The target is a DUF2158 domain-containing protein from Gammaproteobacteria: MIEERKAKFQVGDIVKLNAGGPDMAIKQLYAGNVPTSFKGQYRCQWFAGKKLDFGDFPEESLIPASKQEASSES

The starting antibody Fv, numbered sequentially along each chain: VH: QVQLVQSGAEVKKPGASVKVSCKAFGYTFTNTMIHWVRQAPGQGLEWVGWIYPGLDVTNYAQKFQGRVTMTRDTSISTAYMELSRLRSDDTAVYYCARSDFIFMYLDIWGQGTMVTVSS VL: DIQMTQSPSSVSASVGDRVTIACRASESLYGGLNWYQQRPGKAPQLLIYAASTLQSGVPSRFSGSGSGTDFTLTINSLQPEDFATYYCQQDHGHSLTFGGGTKLEIK

Here is the predicted structure of the unmutated complex.
């Protein structure tokens, strides 16, 4: 079966960088030249102390958070 | 059943501060954002900022940075917005509204609080 | 901040007409665009979120479309209760911003 690039994650999924870092929520899937396509990038957001941060990451750098709702705050 | 109920109208002099409250009913207060949006008479909507009550995280529009403080009391499901050093062009209806953490569309609005600043 | 430009600033139309309101962003929103209706003397109400998804309870004569920087709200078969001001709002940036509003006057 030949498929166009299919996103591994959806908006609201909790992911983290495979190199480490905080849990992040997927906010946006980035489209390519066609609005319905996926170009392999996501906007993720997370709380960095007392502010909300955003970052754009390639799909290959993201893995699922190891545990659902694993509230890792101290 | 889900609703936001705001404190009553306020009349203030220039230089004073005002604190408006917004009490949440019918949902888990700590799991959503509370936004503050104002509307001067005859004018459009202007976003002031949001608070995420669960973590006490805030984000203010640059125009209000340094004059606005958003707080909450989770024990009574109430958010507050305090605006200091009031001037006449702060006269507006101030709304609170809720959103999801990720999808920041404002699905429930309070009834609005008229704040009048006059000398 | 992402600048939001709404057009027209006002429009007059008759009951039964089709009305289209435009909203343009200074950068791509990737569908992070919401529409609100505000009737005189009332708080705003959410109509459409994520560019095209109708909020529960909103009549099907309302529809939204667009992606990237250009978005439209369409009202088919305008009704007397649709007299109101309409606002777009982006939720893609760090700060939320509203369009300037479009006042719909029913003639």
């Amino acid at each position: 079966m030949i498929e166009e690039r299919k996103a591994k994650f959806q908006v609201g999924d909790i992911v983290k960088l495979n190199a480490g870092g905080p849990d992040m929520a997927i906010k946006q899937l980035y489209a390519g030249n066609v609005p319905t396509s996926f170009k392999g990038q996501y906007r993720c957001q997370w709380f960095a102390g007392k502010k909300l941060d955003f970052g754009d990451f390639p799909e290959e750098s993201l893995i699922p958070a190891s545990k659902q709702e694993a509230s890792s705050e101290s | 059943q889900v609703q936001l109920v705001q404190s009553g109208a306020e009349v203030k002099k220039p230089g004073a501060s005002v604190k408006v409250s917004c009490k949440a009913f019918g949902y888990t207060f700590t799991n959503t954002m509370i936004h503050w949006v104002r509307q001067a008479p005859g004018q459009g909507l202007e976003w002031v900022g949001w608070i995420y009550p669960g973590l006490d995280v805030t984000n203010y529009a640059q125009k209000f940075q340094g004059r606005v403080t958003m707080t909450r009391d989770t024990s009574i499901s109430t958010a507050y917005m305090e605006l200091s050093r009031l001037r006449s062009d702060d006269t507006a209806v101030y709304y609170c509204a809720r959103s999801d953490f990720i999808f920041m569309y404002l699905d429930i609005w309070g009834q609005g609080t008229m704040v009048t600043v006059s000398s | 901040d992402i600048q939001m430009t709404q057009s027209p600033s006002s429009v007059s139309a008759s009951v039964g007409d089709r009305v289209t309101i435009a909203c343009r962003a200074s950068e791509s929103l990737y569908g992070g665009l919401n529409w609100y209706q505000q009737r005189p003397g009332k708080a705003p109400q959410l109509l459409i979120y994520a560019a095209s998804t109708l909020q529960s309870g909103v009549p099907s004569r309302f529809s939204g479309s667009g992606s990237g920087t250009d978005f439209t709200l369409t009202i088919n078969s305008l009704q007397p209760e649709d007299f109101a001001t309409y606002y777009c709002q982006q939720d893609h940036g760090h700060s939320l911003t509203f369009g300037g509003g479009t006042k719909l006057e029913i003639k």

All structures and outcomes here come from computer prediction, not from laboratory measurement.

The first substitution modeled is heavy-chain L55K, and it appears to leave binding unaffected. In CDR-H2, L55 rests against target F47 and forms a backbone hydrogen bond with target K50. The lysine variant cannot be placed reliably, so contacts do not explain why a charge is tolerated here. The starting design remains the best so far.

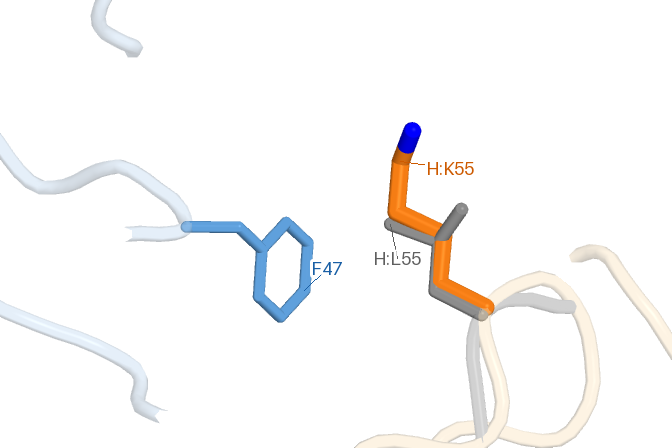
Heavy-chain L55K near target F47, with the old side chain in gray, the new one in orange and the target in blue. Dashes in these pictures mark polar contacts in a single prediction; the discussion ignores those that don't recur across predictions.

The heavy-chain F101D variant is one to drop, as it is predicted to bind worse. F101, in CDR-H3, lies against target Q45, F47 and L52 and makes a backbone hydrogen bond to Q45. The aspartate's position is uncertain, but a small, charged side chain is probably a poor cover for this largely hydrophobic patch.

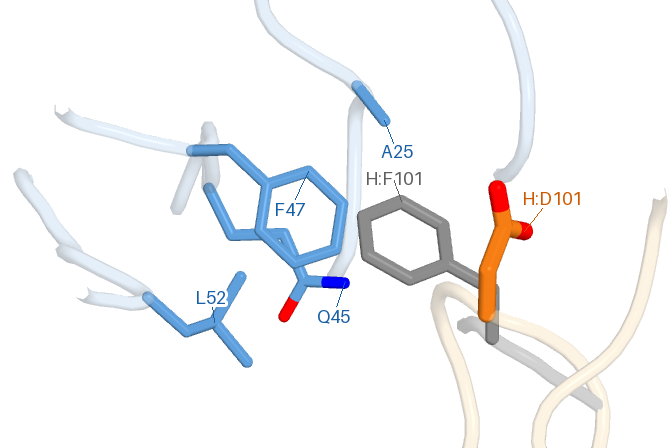
Heavy-chain F101D with target A25, Q45, F47 and L52.

After heavy-chain I102Q, predicted binding moves downward from the best design so far. This CDR-H3 isoleucine fits against target G12, A25 and K27, with a backbone hydrogen bond to K27. No dependable structure emerges for the glutamine variant. Two small residues and a lysine's hydrocarbon stem plausibly prefer a nonpolar partner to an amide, and isoleucine stays.

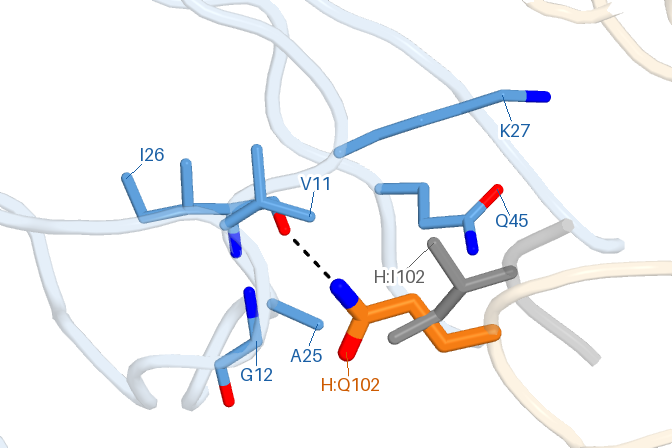
Heavy-chain I102Q with target V11, G12, A25, I26, K27 and Q45.

For light-chain Y30L, the computed effect on binding is unfavorable. The CDR-L1 tyrosine touches target Q28 and target Y30 and shares a backbone hydrogen bond with Q28. Where leucine would sit is unclear, but it lacks both the ring and the hydroxyl, so hydrophobicity alone may not be enough here. Tyrosine is retained.

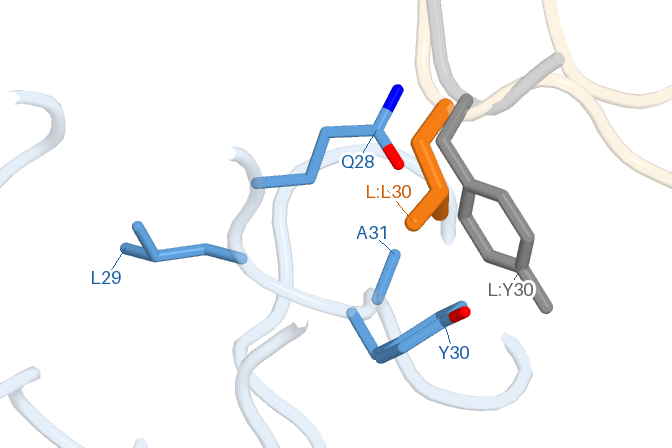
Light-chain Y30L with target Q28, L29, Y30 and A31.

Modeled next is heavy-chain V57D, which appears to impair binding and is set aside. V57, in CDR-H2, nestles against target F47, K50 and K51. An acid might seem a natural partner for two lysines, but the result suggests that nonpolar contact with their stems and the phenylalanine ring matters more. The variant's geometry is too uncertain to confirm this.

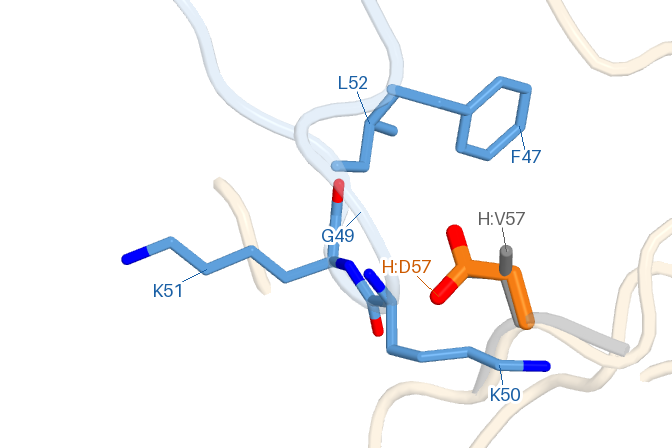
Heavy-chain V57D, laid onto the earlier design's pose, with target F47, G49, K50, K51 and L52.

The heavy-chain F103Q variant is a keeper, predicted to bind far better. At this CDR-H3 position both residues touch target V11, so the local contact does not explain the gain. Elsewhere, light-chain L29 gains a backbone hydrogen bond to target Q28, light-chain framework residue S67 meets target P35, and light-chain H92 reaches target Y30. Packing is lost between heavy-chain I102 and target G12, and between light-chain Y30 and target Q28. Replacing a bulky ring with a flexible, polar side chain may let the light chain settle more favorably. This becomes the best design so far.

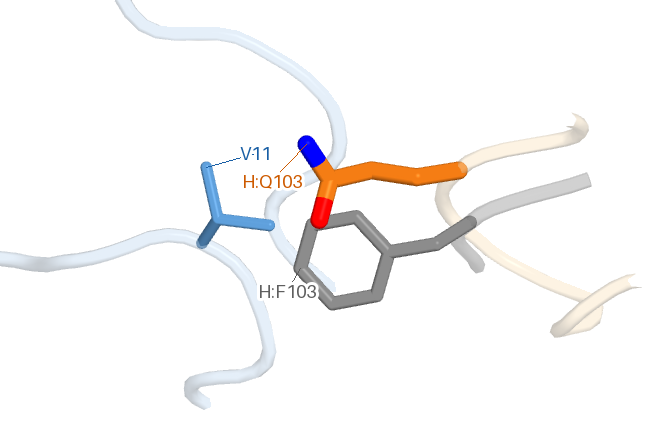
Heavy-chain F103Q beside target V11.

With light-chain G31D added, predicted binding moves upward. The CDR-L1 glycine has no lasting contact with the target, whereas aspartate forms a hydrogen bond to target Q28. Neighboring light-chain Y30 gives up its backbone hydrogen bond to that glutamine and comes to rest against target K39. A carboxylate is a good acceptor for a glutamine's amide hydrogens, which may account for the improvement. The substitution is carried forward.

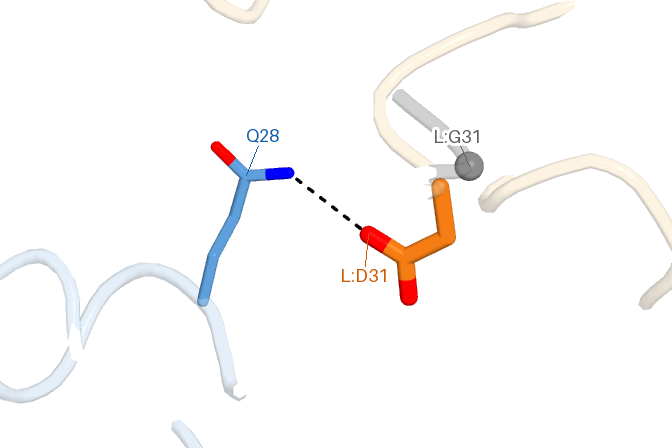
Light-chain G31D beside target Q28.

For heavy-chain F101W, the computed effect on binding is favorable. In the best design so far, F101 packs only against target F47, alongside its backbone hydrogen bond to target Q45. Tryptophan preserves both and also spreads over target A25, Q45 and L52, while heavy-chain I102 gains a backbone hydrogen bond to Q45. Together with the decline for aspartate, this suggests that the patch rewards a broad aromatic surface. W101 joins the two substitutions already kept.

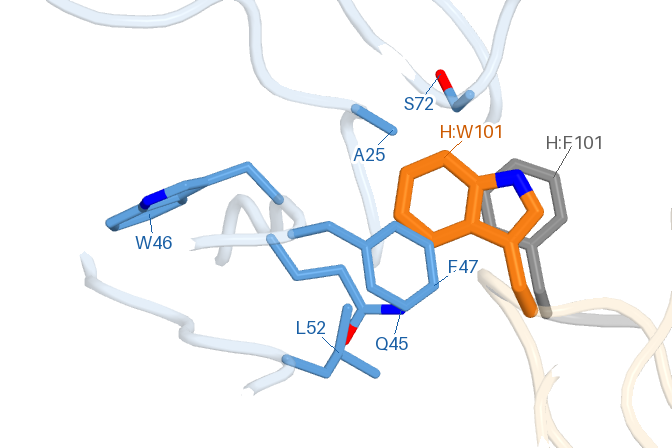
Heavy-chain F101W with target A25, Q45, W46, F47, L52 and S72.

When heavy-chain T32Y is modeled, binding appears about the same. Neither threonine nor tyrosine makes a persistent contact with the target from this CDR-H1 position. The added ring presumably has nothing to lean on, and the substitution is not kept.

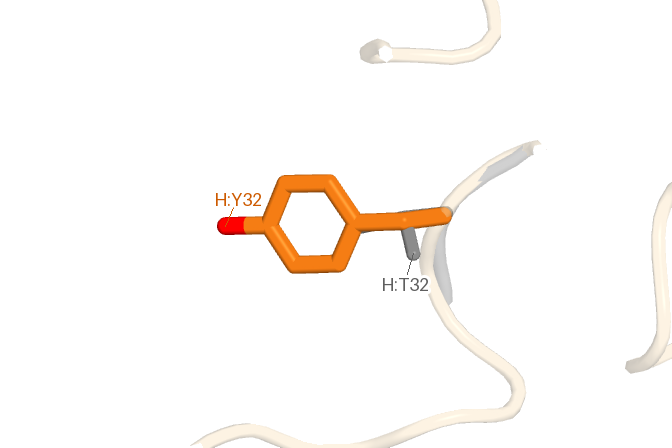
Heavy-chain T32Y, with no target residue close enough to be drawn.

The light-chain L29I variant brings no predicted gain or loss. Isoleucine preserves this CDR-L1 residue's backbone hydrogen bond to target Q28, as might be expected for an exchange of similar side chains. Heavy-chain W101 picks up contact with target W46, while light-chain Y30 stops packing against target K39. Leucine stays.

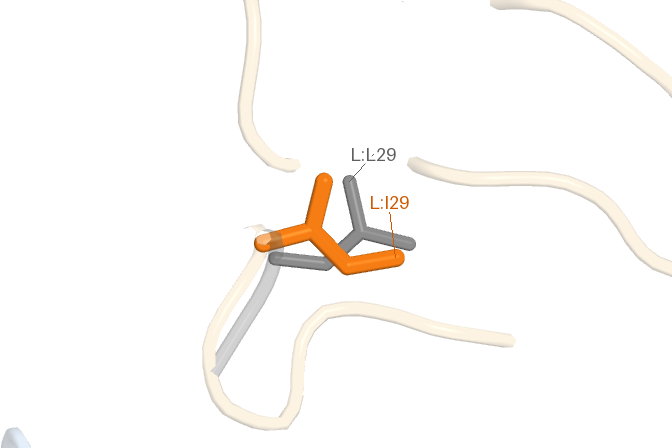
Light-chain L29I, with no target residue near enough to appear.

After light-chain Y30I, predicted binding falls relative to the best design so far. Here the tyrosine lies against target Y30 and K39 and hydrogen bonds to K39. Isoleucine touches target Q28 and Y30 but loses the lysine entirely. Light-chain S67 also parts from target P35, and light-chain H92 from target Y30. Since leucine fares worse too, the position seems to need tyrosine's ring, its hydroxyl or both, and tyrosine is kept.

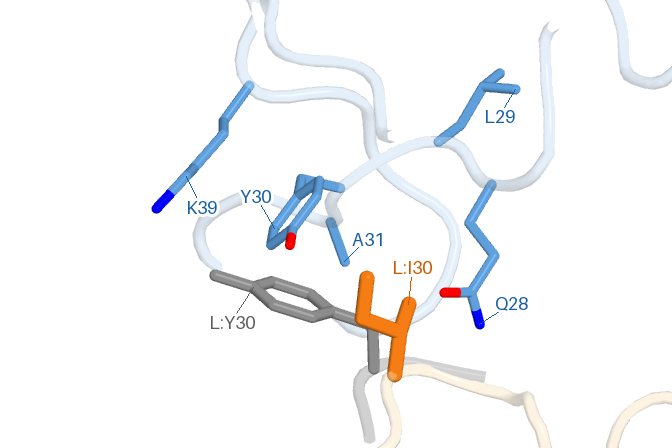
Light-chain Y30I with target Q28, L29, Y30, A31 and K39.

For heavy-chain D100T, the computed effect on binding is neutral. Although this CDR-H3 position adjoins heavy-chain W101, neither aspartate nor threonine engages the target consistently. The negative charge therefore seems dispensable, but removing it offers no advantage and the design is unchanged.

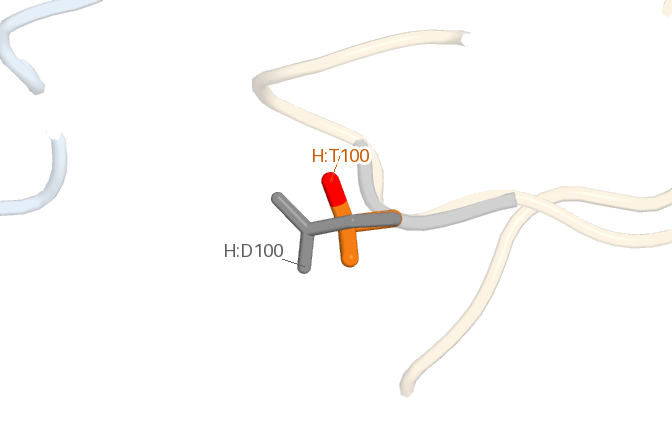
Heavy-chain D100T, with no target residue within drawing distance.

The next substitution modeled is heavy-chain Y52M, and it appears to make little difference to binding. Methionine takes over the CDR-H2 tyrosine's contact with target F47, and heavy-chain W101 adds one with target W46. A flexible nonpolar chain apparently serves about as well as a ring at this spot. The substitution is not carried forward.

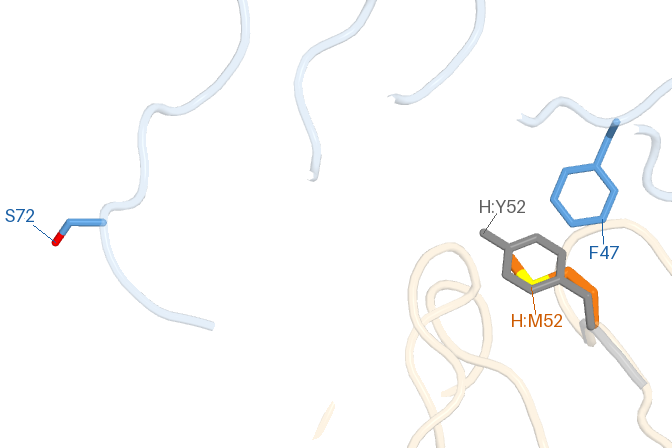
Heavy-chain Y52M with target F47 and S72.

The light-chain H94T variant is predicted to bind neither better nor worse. In CDR-L3, histidine touches target F54, while threonine touches both F54 and L52. Light-chain D91 trades its backbone hydrogen bond with target K27 for a salt bridge, and heavy-chain W101 again reaches target W46. Added contacts need not mean a better design, and histidine remains.

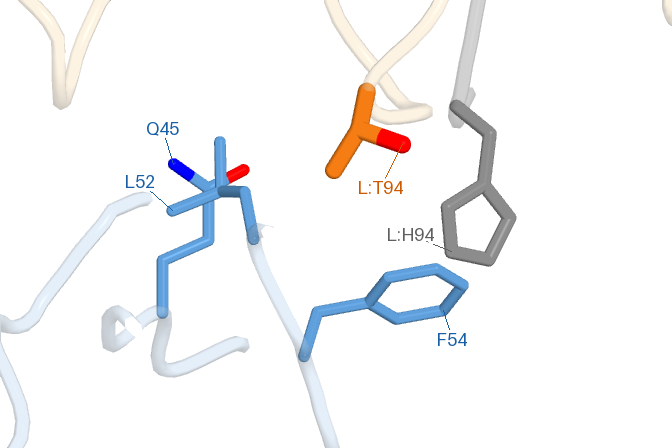
Light-chain H94T with target Q45, L52 and F54.

After heavy-chain M104G, predicted binding moves neither up nor down. The CDR-H3 methionine only grazes target Q45 and L52, and glycine merely brushes target K27. Heavy-chain L55 and D56 regain backbone hydrogen bonds to target K50, and heavy-chain W101 meets target W46, without net benefit. The methionine probably contributes little to the interface, but it is left in place.

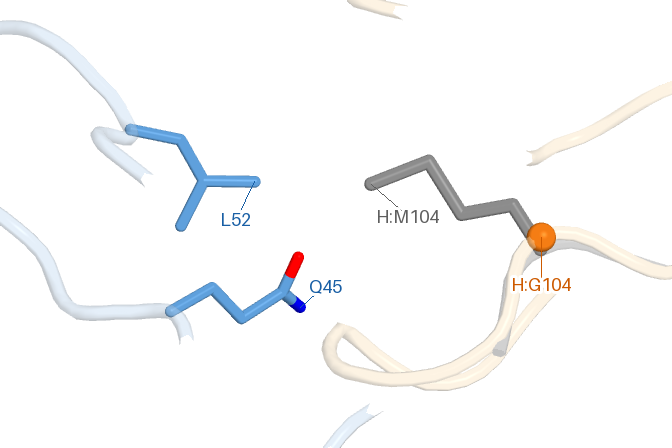
Heavy-chain M104G with target Q45 and L52.

The best design overall carries heavy-chain F101W+F103Q and light-chain G31D, and is predicted to bind far better than the start, with a confidently modeled interface: VH: QVQLVQSGAEVKKPGASVKVSCKAFGYTFTNTMIHWVRQAPGQGLEWVGWIYPGLDVTNYAQKFQGRVTMTRDTSISTAYMELSRLRSDDTAVYYCARSDWIQMYLDIWGQGTMVTVSS VL: DIQMTQSPSSVSASVGDRVTIACRASESLYDGLNWYQQRPGKAPQLLIYAASTLQSGVPSRFSGSGSGTDFTLTINSLQPEDFATYYCQQDHGHSLTFGGGTKLEIK

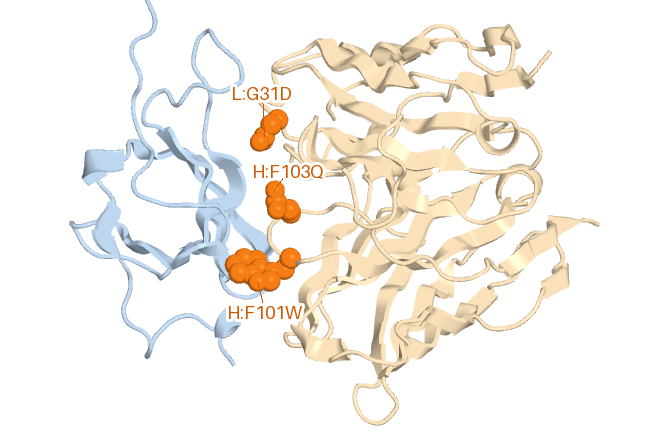
The whole final complex, with the target in pale blue, the binder in pale orange and the side chains that differ from the start as orange spheres.

Against this target, the predictions favor nonpolar cover for the strand surface around A25, F47 and L52. Heavy-chain position 101 does best with a large aromatic, tryptophan over phenylalanine, beside an aliphatic I102, and backbone hydrogen bonds tie the pair to target Q45 and K27. Heavy-chain M33, Y52, L55 and V57 surround target F47, while heavy-chain W50 covers target L52. At heavy-chain position 103, glutamine is strongly preferred to phenylalanine.

On the light chain, the predictions favor more polar chemistry: tyrosine at position 30 against target Y30 and K39, and a hydrogen-bonding aspartate at position 31 for target Q28. Light-chain D91 and H92 add bonds to target K27, Q28 and R43, although no variant tests them.

The changes to avoid are aspartate at heavy-chain 57 or 101, glutamine at heavy-chain 102, and aliphatic replacements for light-chain Y30. The substitutions tried at heavy-chain 32, 52, 55, 100 and 104 and at light-chain 29 and 94 are tolerated, but offer no predicted gain.